# Shaping a nanobody against a MerR family regulator

## The covered surface

The binder covers a mostly helical surface of a MerR family transcriptional regulator from unclassified Clostridioides, where hydrophobic side chains lie among charged ones and short loops.

Target, possibly one domain of the protein: MKYPMDDVSKITNISSSSIRFYEEKDLLLSISSKPSGVRYFCEEDIERLTFIKDLKNAGLSIKDIHECFHLCDMGDDTIDKRIQLFQ

Starting nanobody: EVQLVESGGGLVQPGGSLRLSCAASGFPVRLAITAWFRQAPGKEREFVAESRPFAPIKYGASVVGRFTMSRDDSKNTVYLQMNSLRAEDTAVYYCAALIFLGGTLTEVYWGQGTLVTVSS

Numbering runs sequentially along each chain, without an antibody scheme. Every structure and outcome here is computed, not measured. Each step edits the binder and compares it with the parent, the best design so far.

## Around the target's F51

The binder's L31, in CDR1, rests on target F51 and D54, while L98 in CDR3 only grazes target L71. With L31F and L98D, how would the binder fare?

Likely far worse than the parent. No reliable pose emerges, so new contacts cannot be read. The bulkier ring, the new charge or both could be responsible.

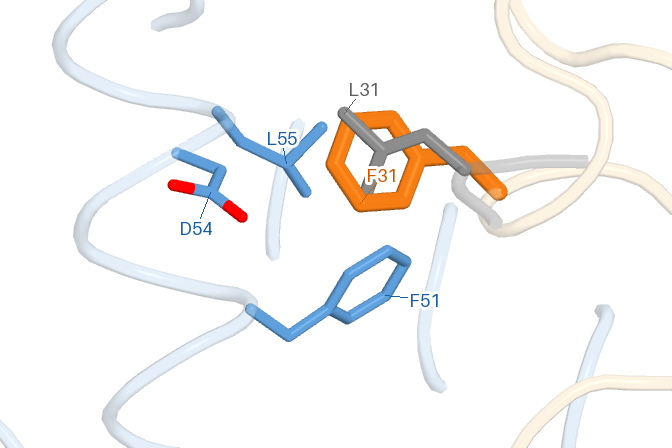
L31F near target F51, D54 and L55, with the old side chain gray, the new one orange and target residues blue. Here and below, any dashes link polar atoms that lie close in one sampled model; the text goes by what most predictions agree on, which may be fewer bonds.

In CDR2, E50 forms a salt bridge with target R82, and P53 lies against target F51 and C72. Is the E50Q, P53F variant predicted to bind more strongly?

No, much more weakly, and its placement is uncertain. Glutamine gives up the charge pairing and phenylalanine replaces a compact, rigid residue, but their effects cannot be separated.

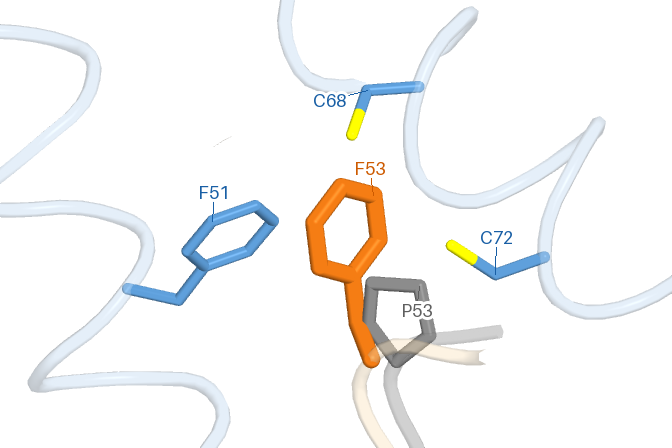
P53F with target F51, C68 and C72.

The binder's F54 nestles among target E44, E47, R48, F51, F69 and C72. Would F54M, together with L31K beside target F51 and D54, tighten or loosen the modelled grip?

Loosen it greatly, leaving no trustworthy pose. Methionine may fill the site less well than a flat ring, and lysine may be unwelcome beside a hydrophobic residue.

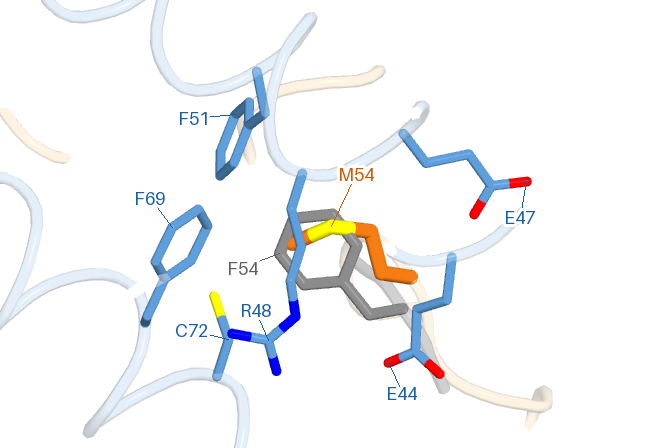
F54M among target E44, E47, R48, F51, F69 and C72.

F100 in CDR3 sits against target F51, C68, L71 and C72. Is predicted binding diminished by F100R, paired with F54P in the site bordered by target F51 and F69?

Yes, severely, and the pose is unresolved. Both aromatic rings disappear at once, and arginine would bring charge to a largely nonpolar patch.

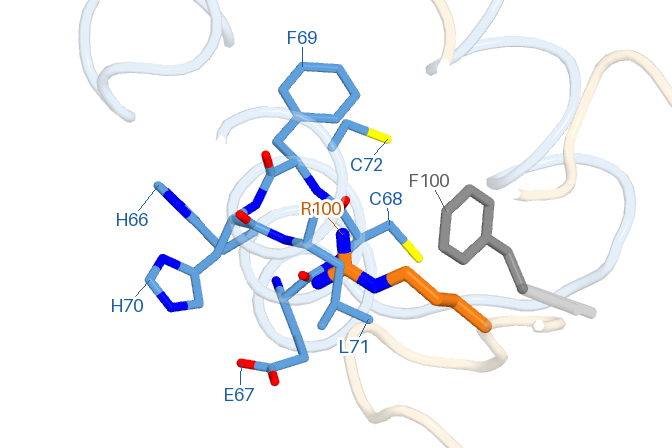
F100R laid onto the parent's pose, beside target residues H66 through C72.

The binder's I33 touches target L71, which F100 also covers. How would a binder carrying I33M and F100M fare?

Likely worse than the parent, with no dependable pose. Both replacements are hydrophobic, which suggests that shape or rigidity matters too.

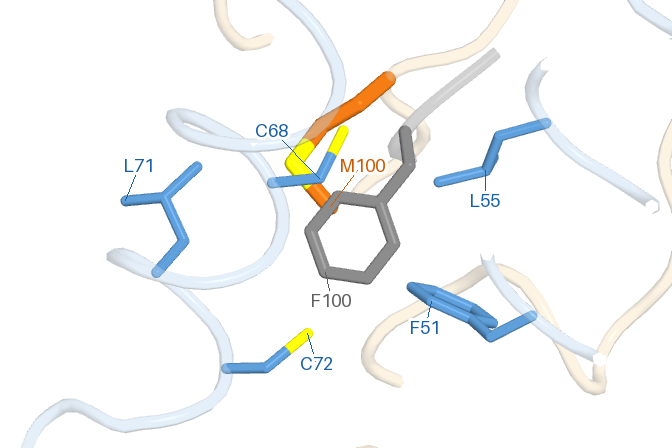
F100M with target F51, L55, C68, L71 and C72.

## From the target's D64 to D77

Neither A55 in CDR2 nor T104 in CDR3 makes steady contact with the target. Is the A55N, T104G variant expected to be a stronger binder?

Yes, stronger in the prediction, and it becomes the parent. N55 hydrogen-bonds to the backbone of target C72, and the G104 backbone to target E67. Binder R52 switches a backbone bond from target C72 to L71, while binder K58 loses its salt bridge to target D76. The added hydrogen bonds plausibly outweigh the losses, though neither edit can claim the gain alone.

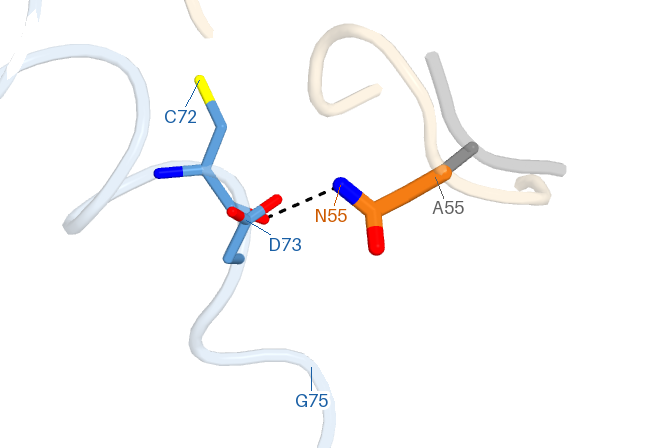
A55N near target C72, D73 and G75.

The binder's R52 now bonds to the backbone of target L71 and M74 and pairs with target D77, despite lying near the positive target R82. Would R52Y tighten or loosen the predicted hold?

Loosen it. Tyrosine lies against target L71, C72 and R82 but makes none of those polar links. They appear to be worth more than relief from the like charge.

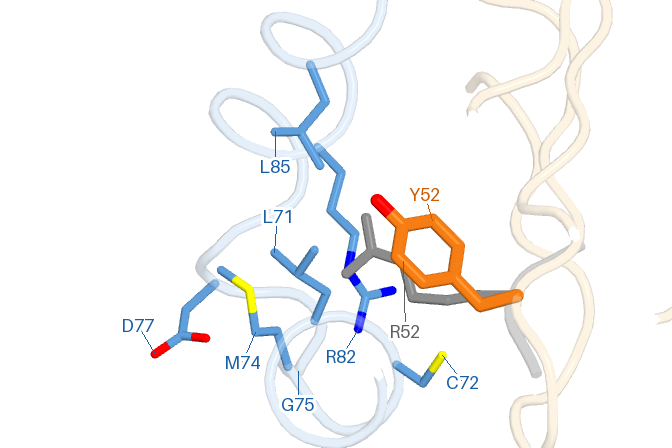
R52Y with target L71, C72, M74, D77 and R82.

Binder F100 covers target C68 and L71, while G102 only brushes target L60 and D64. Is computed binding diminished with F100L and G102P?

No, it is about the same, and the parent stays. L100 meets target L60, E67 and C68, and P102 rests on target L60. The edits could each be neutral, or could cancel.

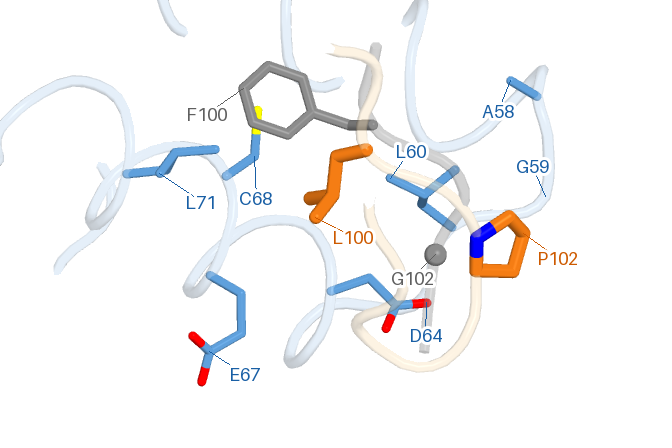
F100L and G102P near target L60, D64, E67, C68 and L71.

## From the target's D54 to L60

Binder L31 still rests on target F51 and D54. How would L31F fare by itself?

Likely worse than the parent. The ring keeps both contacts and reaches target L55, but binder R52 loses its bond to the target L71 backbone. Extra bulk here may disturb the fit nearby.

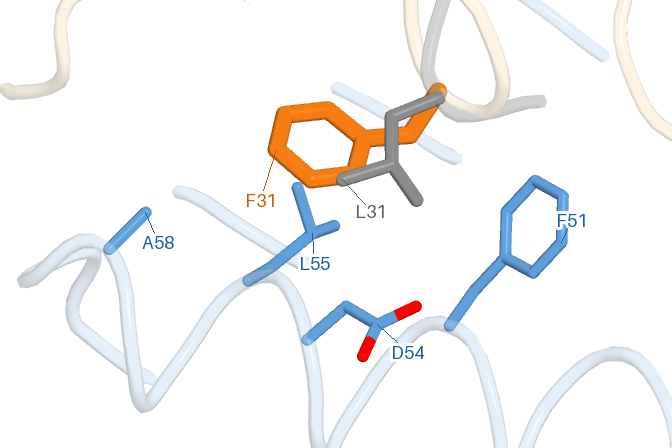
L31F with target F51, D54, L55 and A58.

Binder G102 remains only lightly in touch with target L60 and D64. Is G102P alone predicted to make a stronger binder?

Yes, and it is carried forward. Proline settles on target G59 and L60, binder F100 gains contact with target C72, and the binder's G104 backbone bond moves from target E67 to D64. Proline probably steadies the loop while adding nonpolar surface. The earlier tie on this same parent therefore suggests that F100L cancels the benefit.

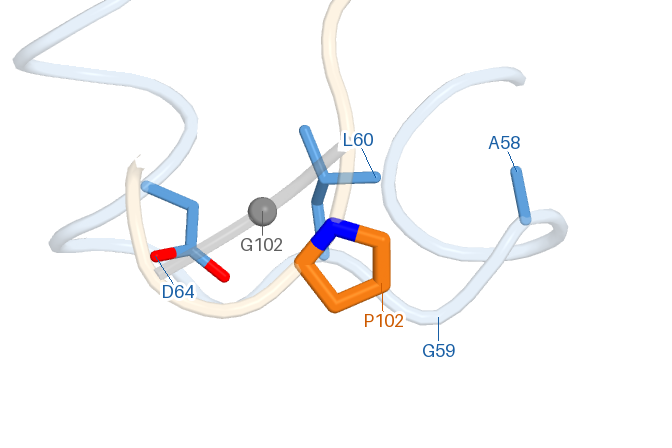
G102P beside target A58, G59, L60 and D64.

## The target's F86 and the binder's CDR3

Binder A96 touches target F86, and L98 lies on target L85 and F86. Would A96L with L98F tighten or loosen the modelled grip?

Loosen it. The binder shifts, with L96 moving to target I83 and F98 to target I79 and R82. Binder I33, A35 and F37 all lose target F86, suggesting that the larger side chains crowd that ring out.

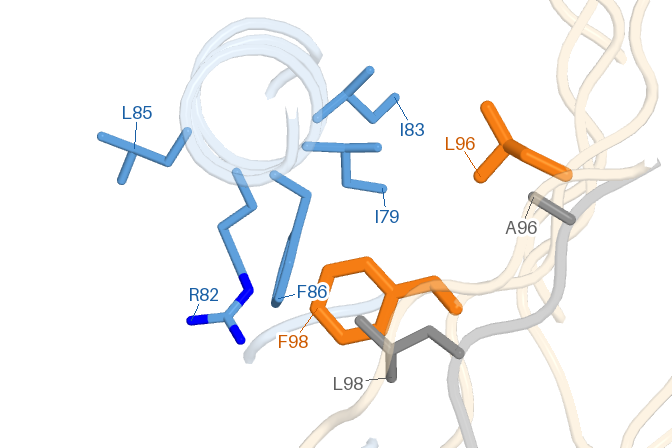
A96L and L98F with target I79, R82, I83, L85 and F86.

Binder L101 makes only glancing contact with target L60. Is predicted binding diminished in the L101R variant?

No, it is essentially unchanged, and the parent is kept. Arginine makes just as little contact, so this side chain probably faces mostly solvent.

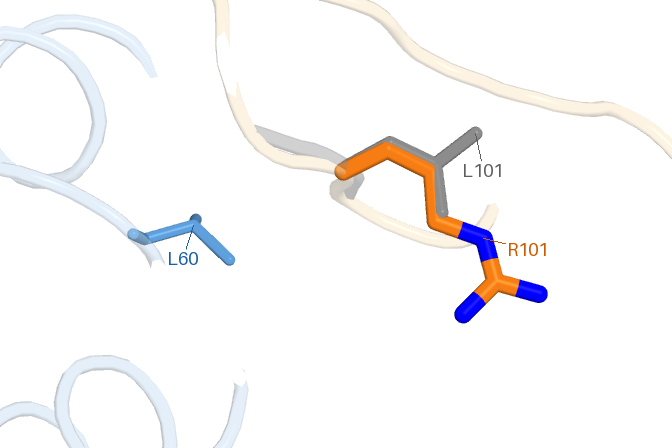
L101R near target L60.

Binder A96 sits against target F86, and the G103 backbone hydrogen-bonds to target D64. How would the binder fare with A96Q and G103P?

Likely far worse than the parent. Q96 finds a hydrogen bond to target R82, but binder I33, A35 and F37 again lose target F86. P103, lacking a backbone NH, loses the bond to target D64. Either disruption could account for the drop.

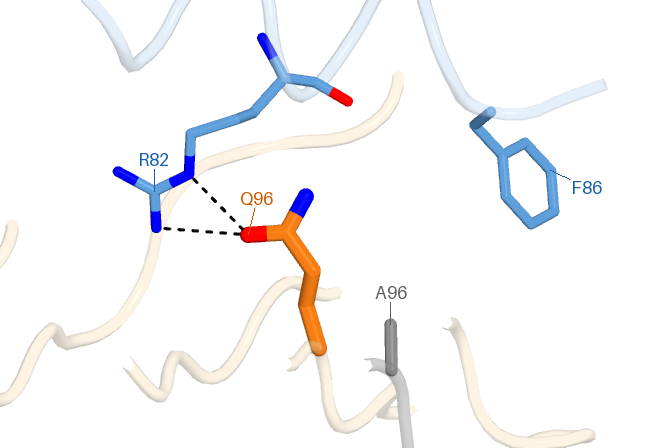
A96Q with target R82 and F86.

## The edges of the interface

Binder L31 lies on target F51 and D54, while Y59 in CDR2 just skims target I79. Is the L31T, Y59V variant expected to bind more strongly?

Yes, the prediction is stronger, and this becomes the parent. T31 keeps both contacts and adds target L55, while binder P28 reaches target D54 and binder R30 reaches target T50. A smaller residue may let CDR1 sit closer. V59 remains peripheral, but its share of the gain is unknown.

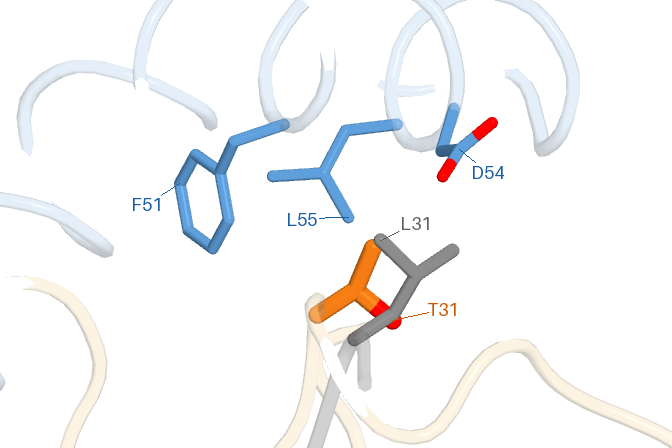
L31T with target F51, D54 and L55.

Binder N55 bonds to the backbone of target C72, and the G104 backbone to target D64. Would N55K with G104Y tighten or loosen the predicted hold?

Loosen it. K55 gains a salt bridge to target D73, but both hydrogen bonds go and Y104 finds no steady partner. An exposed charge pair seems insufficient to repay those losses.

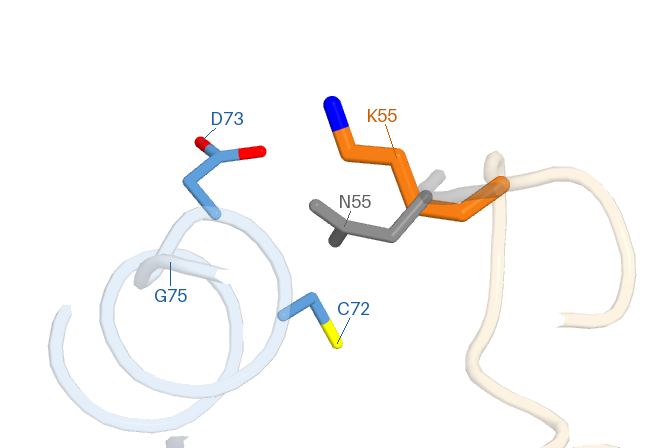
N55K near target C72, D73 and G75.

## Around the target's I83 and F86

Binder A96 still touches target F86. Is computed binding diminished by A96F alone?

Yes, diminished. F96 meets target I83 instead, the pose moves, and binder I33 and A35 lose target F86. Every larger residue tried at this position coincides with that loss, which points to a lack of room.

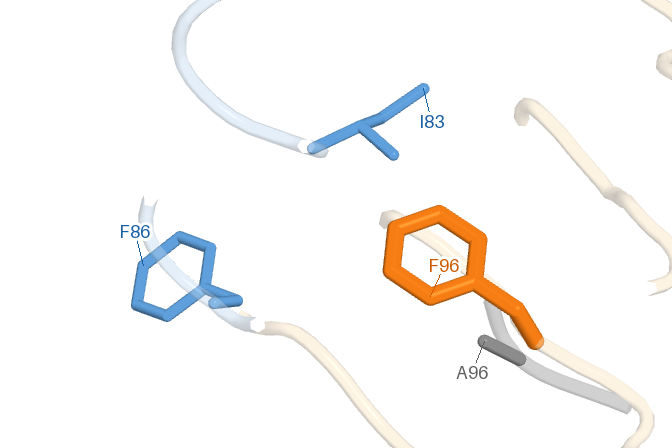
A96F with target I83 and F86.

Binder R52 links target L71, M74 and D77, and A96 borders target F86. How would R52N combined with A96F fare?

Likely far worse than the parent. In a displaced pose, N52 bonds to the target C72 backbone but loses arginine's polar links, and F96 has no steady contact. The drop exceeds that of A96F alone, suggesting that the shorter residue adds its own cost.

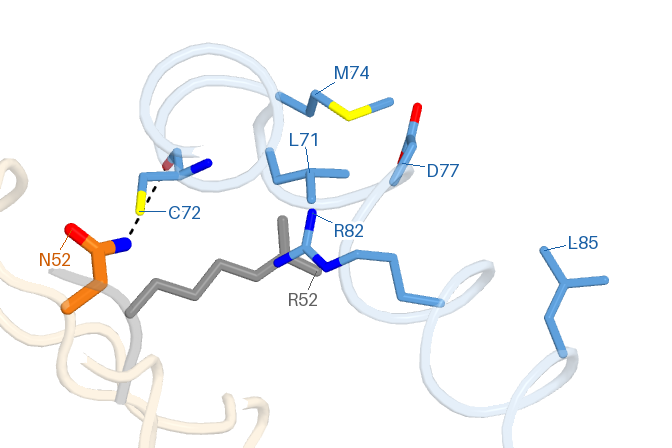
R52N with target L71, C72, M74, D77 and R82.

A35 in the binder's CDR1 also touches target F86. Is the A35F variant predicted to be a stronger binder?

No, weaker. F35 lands on target I83 and the binder shifts, so that its I33 loses target C72 and F86 and its F47 loses target I79. This alanine, too, seems to leave space that the target's ring needs.

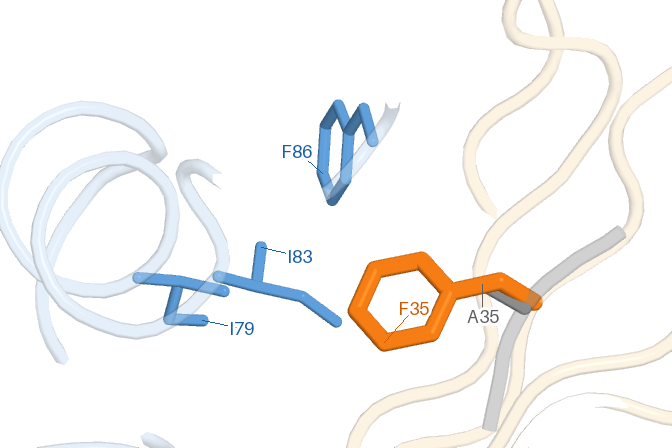
A35F with target I79, I83 and F86.

## The whole complex

The best design carries L31T, A55N, Y59V, G102P and T104G. It is predicted to bind far better than the starting nanobody, with a confidently modelled interface.

Final sequence: EVQLVESGGGLVQPGGSLRLSCAASGFPVRTAITAWFRQAPGKEREFVAESRPFNPIKVGASVVGRFTMSRDDSKNTVYLQMNSLRAEDTAVYYCAALIFLPGGLTEVYWGQGTLVTVSS

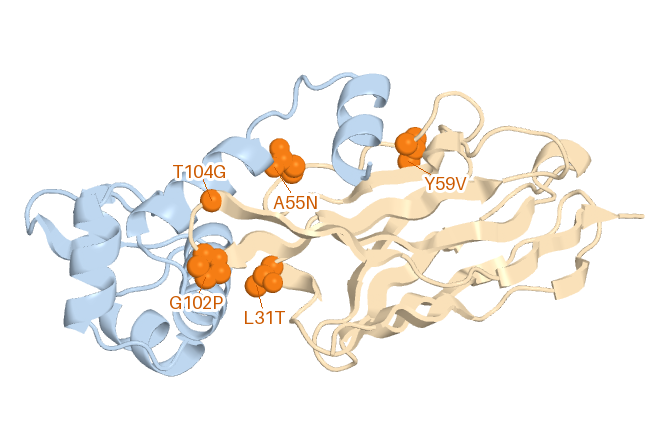
The final complex, with the target pale blue, the binder pale orange and side chains that differ from the start as orange spheres.

## What this target wants

The predictions favor leaving room for target F86. Small alanines at binder positions 35 and 96 accommodate it, with binder I33, F37, L98, V108 and W110 providing hydrophobic surroundings. Around target F51, C68, F69 and C72, they favor keeping binder P53 and the aromatic F54 and F100, although the evidence for P53 and F54 comes only from paired edits.

For polar contacts, they favor a long, positive R52 that reaches target D77 and nearby backbone. The best design also keeps binder R30 paired with target D54, E50 with target R82, and N55 bonded to target C72. In CDR3, proline at 102 suits target G59 and L60, while glycines at 103 and 104 offer their backbones to target D64. Binder position 31 appears to prefer a compact side chain, and 101 tolerates arginine as well as leucine.

The predictions argue against adding bulk at binder positions 31, 35 and 96, or giving up hydrogen bonds involving backbone for a larger ring or an exposed salt bridge.